Scientist: The target is a bacterial transcriptional regulator of the PadR family.

Its sequence is: MSVRDALTGVLTLGPTYGHQLLFELHTRLPHRAVVNPGQVYATLNRVRASGGIIDGGVTETNLPLYKLTSDGQRDAHAWLRGETPIDVGDWTEVFDVVLLAFTLPHVSVEDTCYGLSEQLKTWSTVATSGDEDRHPLIATGRARHAAALQLWLDDVAHESAGPTRVTWGFNEQRPGRGRRPNLVK

The starting design, a 69-residue minibinder, is: MSKKKKKKKKKKKIIRKLIFILLDIYDKIAYKYWKAESKGKKKKAKKLLKILKILDIIYIILKAILRKV

In silico complex, binder last:
Amino acid sequence: MSVRDALTGVLTLGPTYGHQLLFELHTRLPHRAVVNPGQVYATLNRVRASGGIIDGGVTETNLPLYKLTSDGQRDAHAWLRGETPIDVGDWTEVFDVVLLAFTLPHVSVEDTCYGLSEQLKTWSTVATSGDEDRHPLIATGRARHAAALQLWLDDVAHESAGPTRVTWGFNEQRPGRGRRPNLVK
Amino acid sequence: MSKKKKKKKKKKKIIRKLIFILLDIYDKIAYKYWKAESKGKKKKAKKLLKILKILDIIYIILKAILRKV
Repeated sequence: MSVRDALTGVLTLGPTYGHQLLFELHTRLPHRAVVNPGQVYATLNRVRASGGIIDGGVTETNLPLYKLTSDGQRDAHAWLRGETPIDVGDWTEVFDVVLLAFTLPHVSVEDTCYGLSEQLKTWSTVATSGDEDRHPLIATGRARHAAALQLWLDDVAHESAGPTRVTWGFNEQRPGRGRRPNLVK
Repeated sequence: MSKKKKKKKKKKKIIRKLIFILLDIYDKIAYKYWKAESKGKKKKAKKLLKILKILDIIYIILKAILRKV
């Protein structure tokens, strides 16, 4: 599970505050809708302690801004390219990177899918070397998982070049000064 | 729109507004918590963390109510 990687992945859009990060997480990753503000801030504190983010200042209303460091940028982009090791046997972790990458205008989803496919090859090889992998039902289960995931990655990469890919920057979240009339007619 | 649907829509709008206010308060308390930890003020930080945990529970409750409406 990597709520950490998803949050730093969103921060590749630029600095923002925690309320915005929670909103972006929920709208970009519907499988993460149960993540609450406490989880976001606990995670941000851990990322700061590891040197991935720094204080980006505050908004005019004293909302603290979070900003990726150079190390945080490198790590977030490596994760978005599928190069950071994840548990490819866990659909939740696969969804985290693929769904987020699909929404980010600066990310090549083909690169994401390629990186995950490379991990999948390694995962299949390593998974067959453990003691639990000697059981025939575990081995066939893992083989079926790997086949299904590879087919899905192929579909995702294909769809990322087509009209179903919608990308966006930070959402307008704040109600407030009234809706600006910018109607598409 | 029936009276029942109008009342339900108004309740949803109120709950969404409460959630937005709660999250802004949360951000500000989290900022104070971060500053207290940075300055080594452990007693203040512990108190602020307790407040954040209470706000998190209220958030969960409001989100649950919103789903039901």

Where does it sit?

Colleague: Its first helix lies across the target's His19, Leu22, Pro37 and Tyr41, reaching Arg174 at one end and Arg48 and Asp55 at the other. Its second meets target Asn36 and Gly38. Every structure and outcome we discuss is computed, not measured.

Scientist: The first round is Leu23Met. The binder's leucine rests against target His19, Leu22 and Pro37. What happens?

Colleague: The variant is less likely to bind, by the model. Methionine loses Leu22, and binder Asp24 loses its hydrogen bond to target His19, though it gains a salt bridge to target Arg177. An unbranched chain probably fills this spot less well.

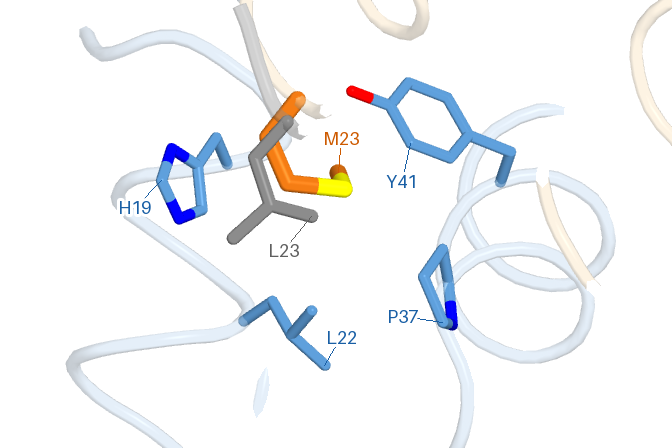
Leu23Met near target His19, Leu22 and Pro37, with the old side chain gray, the new one orange and target residues blue. The close-ups each come from a single predicted structure, whose polar contacts are dashed; a bond that most other predictions lack is treated as absent in the text.

Scientist: And Tyr59Glu? That binder ring covers target Leu22, Asn36 and Pro37.

Colleague: It is inferior by the score. Glutamate keeps only Pro37, and binder Leu23 loses two contacts. A charge seems a poor replacement for a ring on this largely nonpolar patch.

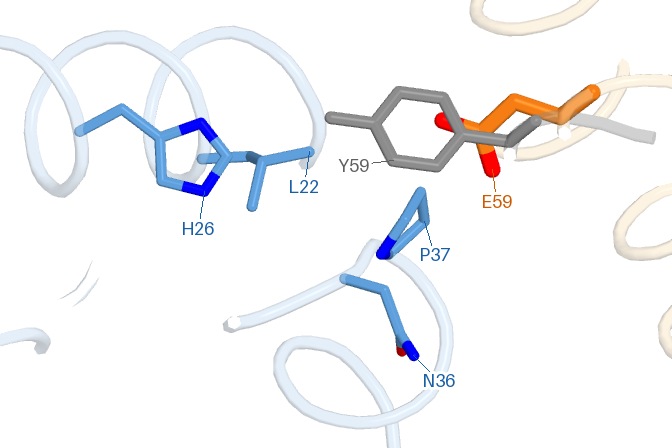
Tyr59Glu with target Leu22, Asn36 and Pro37.

Scientist: What about Leu23Ala, at the leucine touching target His19, Leu22 and Pro37?

Colleague: The model makes binding far less likely. Alanine reaches only His19, which loses its contacts with binder Phe20 and Asp24. A methyl group presumably leaves a gap.

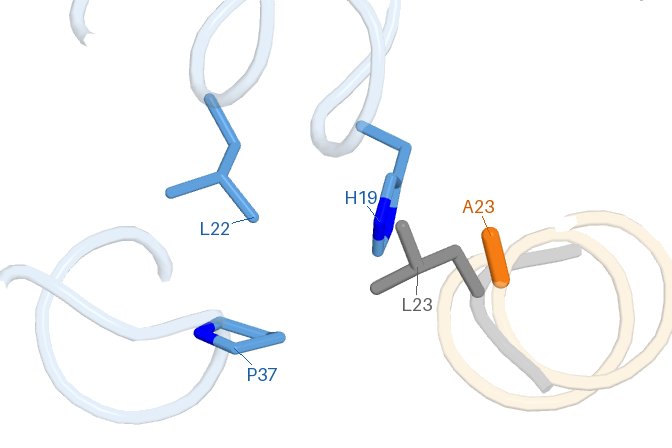
Leu23Ala with target His19, Leu22 and Pro37.

Scientist: Next is Tyr33Phe+Trp34Arg. The tyrosine grazes target Asn45, and the tryptophan lies against target Arg48 and Asp55.

Colleague: This pair is superior by the score and becomes the working design. Phenylalanine brushes target Tyr41. Arginine still leans on Arg48, despite their like charges, and forms a salt bridge with Asp55. That bridge may explain the gain, but the mutations came together.

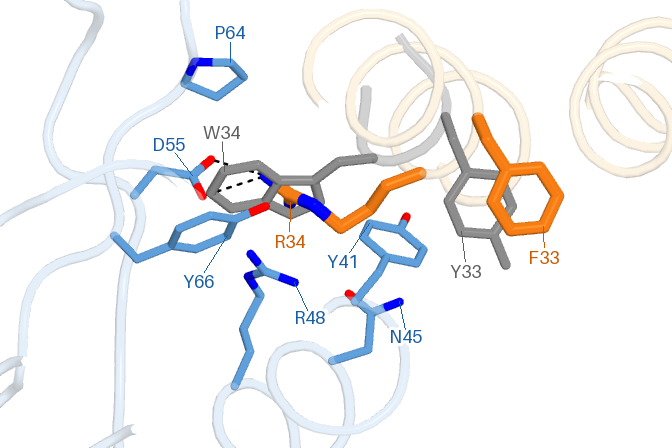
Tyr33Phe+Trp34Arg with target Tyr41, Asn45, Arg48 and Asp55.

Scientist: Then Leu23Val+Phe33Met? The leucine has its three target partners, while the phenylalanine only skims target Tyr41.

Colleague: Binding is less likely than for the working design, by the model. Both replacements keep those partners, but binder Asp24 loses target Leu63, and binder Lys28 loses a hydrogen bond to the target's Thr61 backbone. Neither mutation can be singled out.

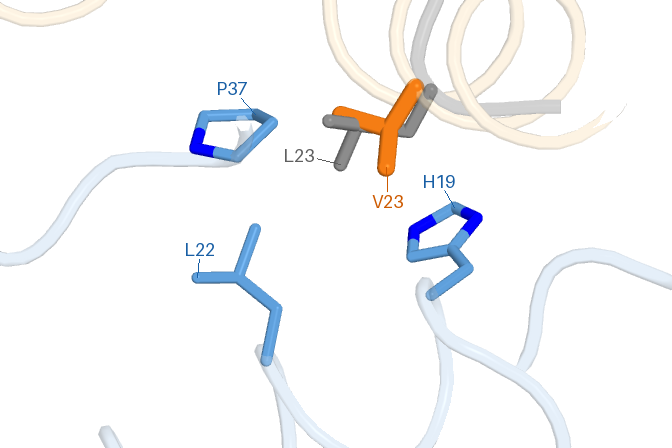
Leu23Val with target His19, Leu22 and Pro37.

Scientist: How about Tyr26Val+Lys63Leu? Binder Tyr26 sits on target Pro37 and Tyr41, and binder Lys63 hardly reaches target His26.

Colleague: By the score, that is far inferior. Valine loses Pro37, and leucine finds no lasting partner. Losing the broad ring is a plausible cause, though it isn't isolated.

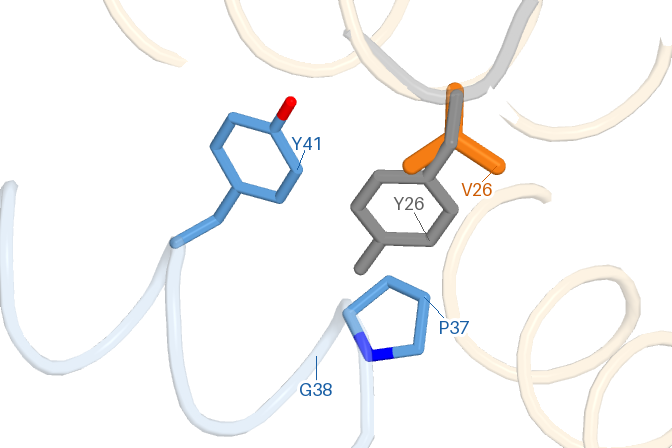
Tyr26Val with target Pro37, Gly38 and Tyr41.

Scientist: Now Leu23Val+Asp56Lys. Besides the leucine's usual contacts, the aspartate touches target Asn36 and hydrogen-bonds to the target's Gly38 backbone.

Colleague: The model finds this much less likely to bind. Valine keeps its partners, but lysine loses the hydrogen bond. The earlier valine variant fell less, which suggests that lysine adds a cost.

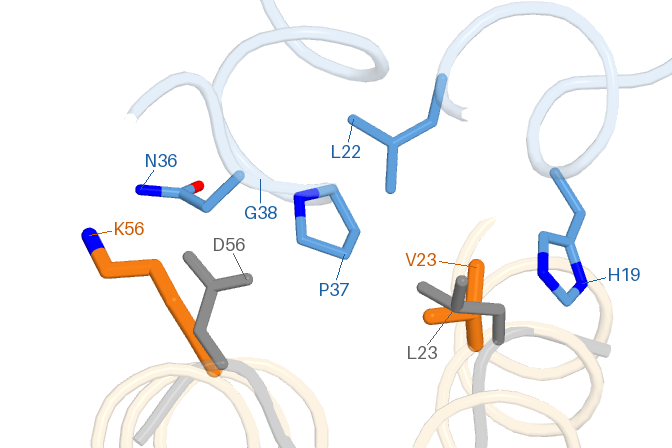
Leu23Val+Asp56Lys with target His19, Leu22, Asn36, Pro37 and Gly38.

Scientist: What does Arg34Ser do? The arginine lies beside target Arg48 and pairs with target Asp55.

Colleague: It comes out inferior by the score. Serine hydrogen-bonds to target Asn45 and Arg48, but that apparently doesn't repay the lost salt bridge and packing, even with the like-charge pairing gone.

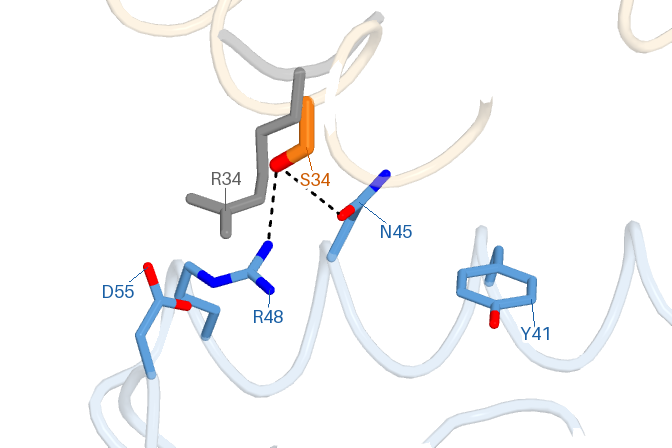
Arg34Ser with target Asn45, Arg48 and Asp55.

Scientist: And Phe20Trp+Asp24Leu? The phenylalanine contacts target His19, Arg174 and Pro175. The aspartate hydrogen-bonds to His19, forms a salt bridge with Arg174 and touches target Leu63.

Colleague: Predicted binding becomes far less likely. Tryptophan only grazes target His19 and Gln173. Leucine sits against His19 and Leu63 but can make neither polar bond. Either mutation could be responsible.

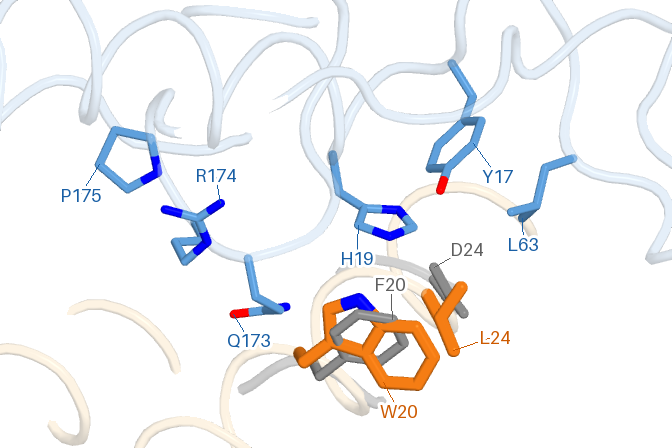
Phe20Trp+Asp24Leu with target His19, Leu63, Gln173 and Arg174.

Scientist: What of Asp56Asn, at the aspartate that touches target Asn36 and bonds to the Gly38 backbone?

Colleague: By the model it is more likely to bind, so it joins the working design. Asparagine keeps both contacts and adds a hydrogen bond to Asn36. Its similarly sized amide can donate as well as accept, which probably suits this uncharged spot.

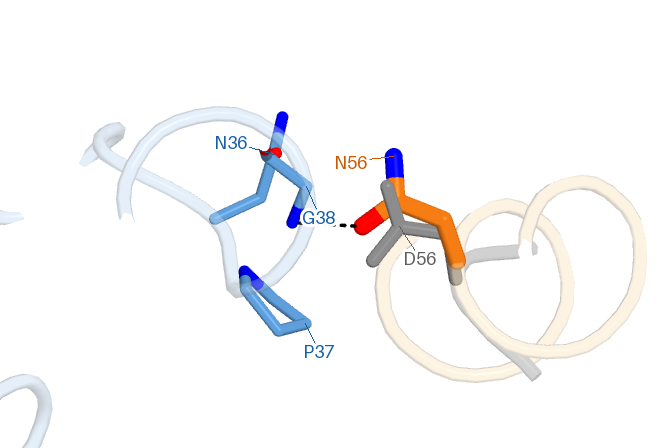
Asp56Asn with target Asn36, Pro37 and Gly38.

Scientist: Take Leu23Ile, again at the leucine on target His19, Leu22 and Pro37.

Colleague: The score rates it inferior. Isoleucine loses Pro37, and binder Asp27 loses its hydrogen bond to the target's Gly18 backbone. The two side chains are isomers, so shape seems to matter.

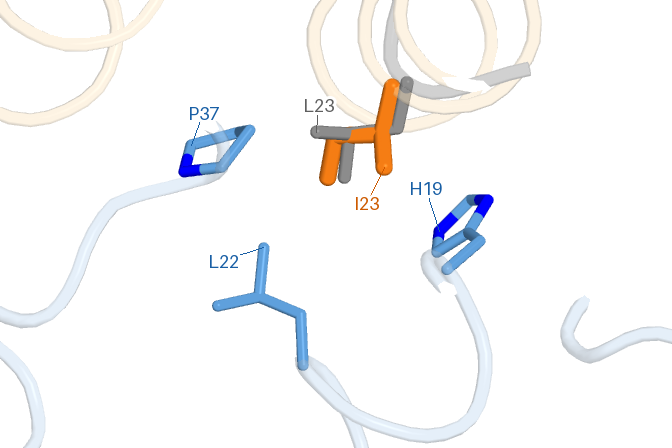
Leu23Ile with target His19, Leu22 and Pro37.

Scientist: And Lys13Asp+Arg16Trp? Neither binder residue has a stable contact with the target.

Colleague: That variant is less likely to bind, according to the model. Aspartate brushes target Gly176 and tryptophan settles on target Pro175, but binder Tyr26 loses target Tyr41. Contacts at the edge may not offset a central loss.

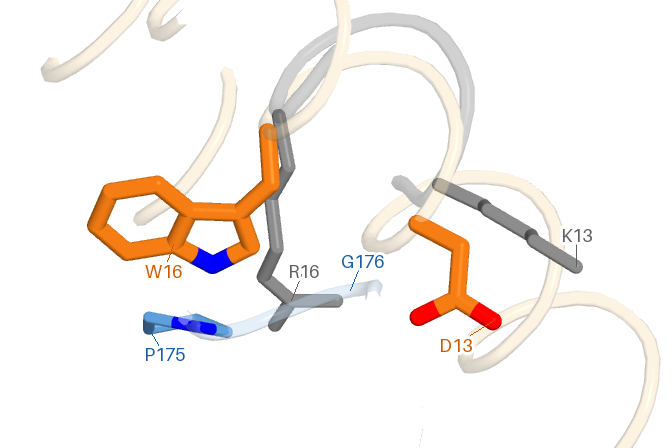
Lys13Asp+Arg16Trp with target Pro175 and Gly176.

Scientist: What about Arg16Trp+Tyr31Phe? The arginine has no regular partner, and the tyrosine rests on target Pro64.

Colleague: It is inferior by the score. Phenylalanine keeps Pro64, tryptophan makes no consistent contact, and binder Tyr26 again loses target Tyr41. This says little about the removed hydroxyl alone.

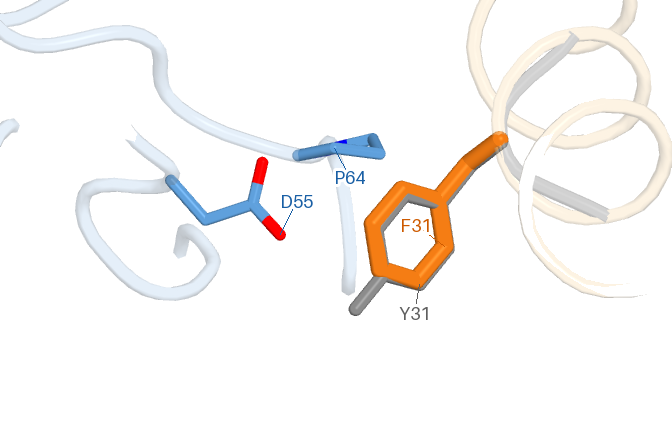
Tyr31Phe with target Asp55 and Pro64.

Scientist: Then Asp27Ile+Asn56Trp? The aspartate nestles against target Gly18 and His19, hydrogen-bonding to both backbones. The asparagine bonds to target Asn36 and Gly38.

Colleague: Binding is far less likely, by the model, which cannot place this binder with confidence. New contacts therefore can't be described. Replacing two small polar anchors with bulky hydrophobic groups could leave the target's backbone without partners.

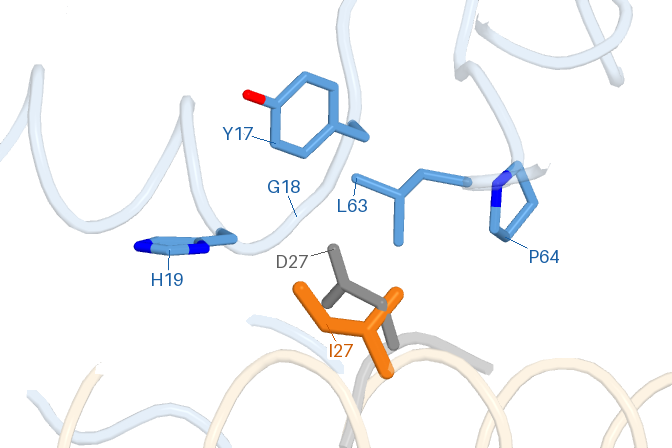
Asp27Ile, laid onto the earlier design's pose, with target Tyr17, Gly18 and His19.

Scientist: And Arg16Trp alone, where the arginine has no steady partner?

Colleague: The score puts it below the working design. Tryptophan reaches target Pro175, but binder Phe20 loses target His19, and binder Tyr26 loses target Tyr41. That second loss appears in all three variants with this tryptophan, so it may shift the helix.

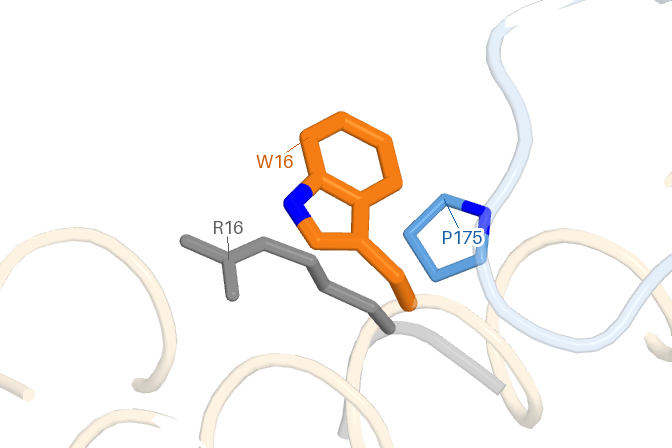
Arg16Trp with target Pro175.

Scientist: How does Asn56His+Ile60Tyr fare? The asparagine bonds to target Asn36 and Gly38, and the isoleucine just reaches Asn36.

Colleague: The model has it less likely to bind. Both new rings hydrogen-bond to Asn36, but the Gly38 bond disappears, and binder Phe33 and Tyr59 each lose a contact. Together the rings may crowd this spot.

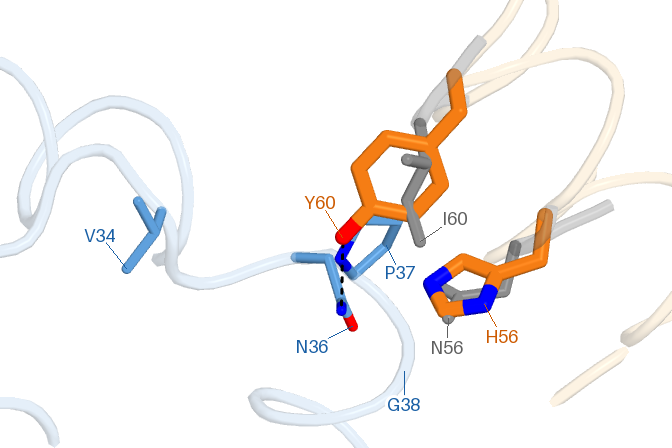
Asn56His+Ile60Tyr with target Asn36, Pro37 and Gly38.

Scientist: What about Asp24Ser? That aspartate bonds to target His19 and Arg174 and touches target Leu63.

Colleague: The result is inferior by the score. Serine only skims His19 and Leu63, losing both polar bonds. As leucine also lost them, the carboxylate itself seems important.

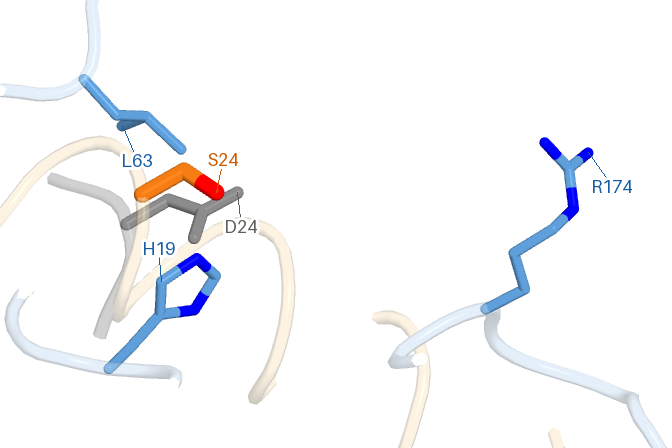
Asp24Ser with target His19, Leu63 and Arg174.

Scientist: And Ala30Gln? The alanine lies against target Tyr41 and hydrogen-bonds to it through its own backbone.

Colleague: By the model, it is less likely to bind. Glutamine still touches Tyr41, but the backbone bond goes. Binder Asp27 bonds to Tyr41 and loses target Gly18, while binder Phe33 loses Tyr41. The longer side chain probably disturbs a close fit.

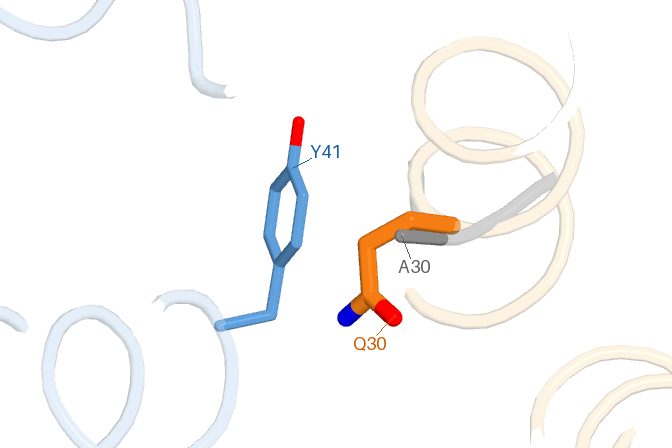
Ala30Gln with target Tyr41.

Scientist: Which design is best overall?

Colleague: The one carrying Tyr33Phe+Trp34Arg+Asp56Asn. The model finds it far more likely to bind than the start and is confident of its interface.

Its sequence is: MSKKKKKKKKKKKIIRKLIFILLDIYDKIAYKFRKAESKGKKKKAKKLLKILKILNIIYIILKAILRKV

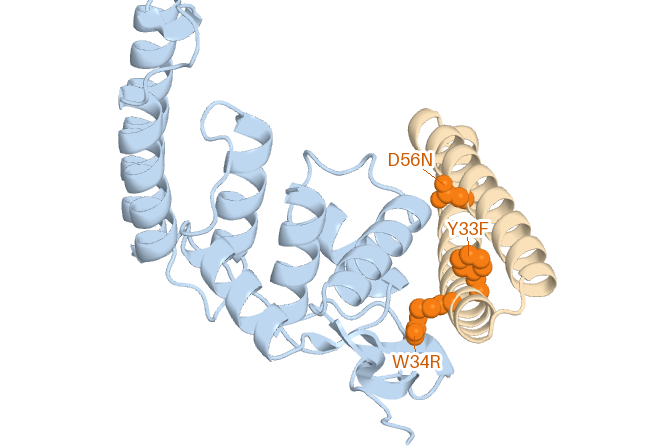
The final complex, with the target pale blue, the binder pale orange and side chains that differ from the start as orange spheres.

Scientist: So what does this target want from a binder?

Colleague: The predictions favor a nonpolar center over target Leu22, Pro37 and Tyr41, built from leucine at binder position 23, a tyrosine at 59, probably another at 26, and a small alanine at 30.

Around it they favor well-matched polar groups: binder Asp24 for target His19 and Arg174, binder Asn56 for target Asn36 and Gly38, and binder Arg34 for target Asp55. Binder Asp27 on the target's Gly18 and His19 backbone and binder Phe20 against His19 also look worth keeping, though neither was changed alone.

They argue against shrinking or reshaping Leu23, putting glutamate at 59, cutting 24 or 34 down to serine, and adding bulk at 16, 30 or probably 56. An extra contact tends not to help when it costs an established one.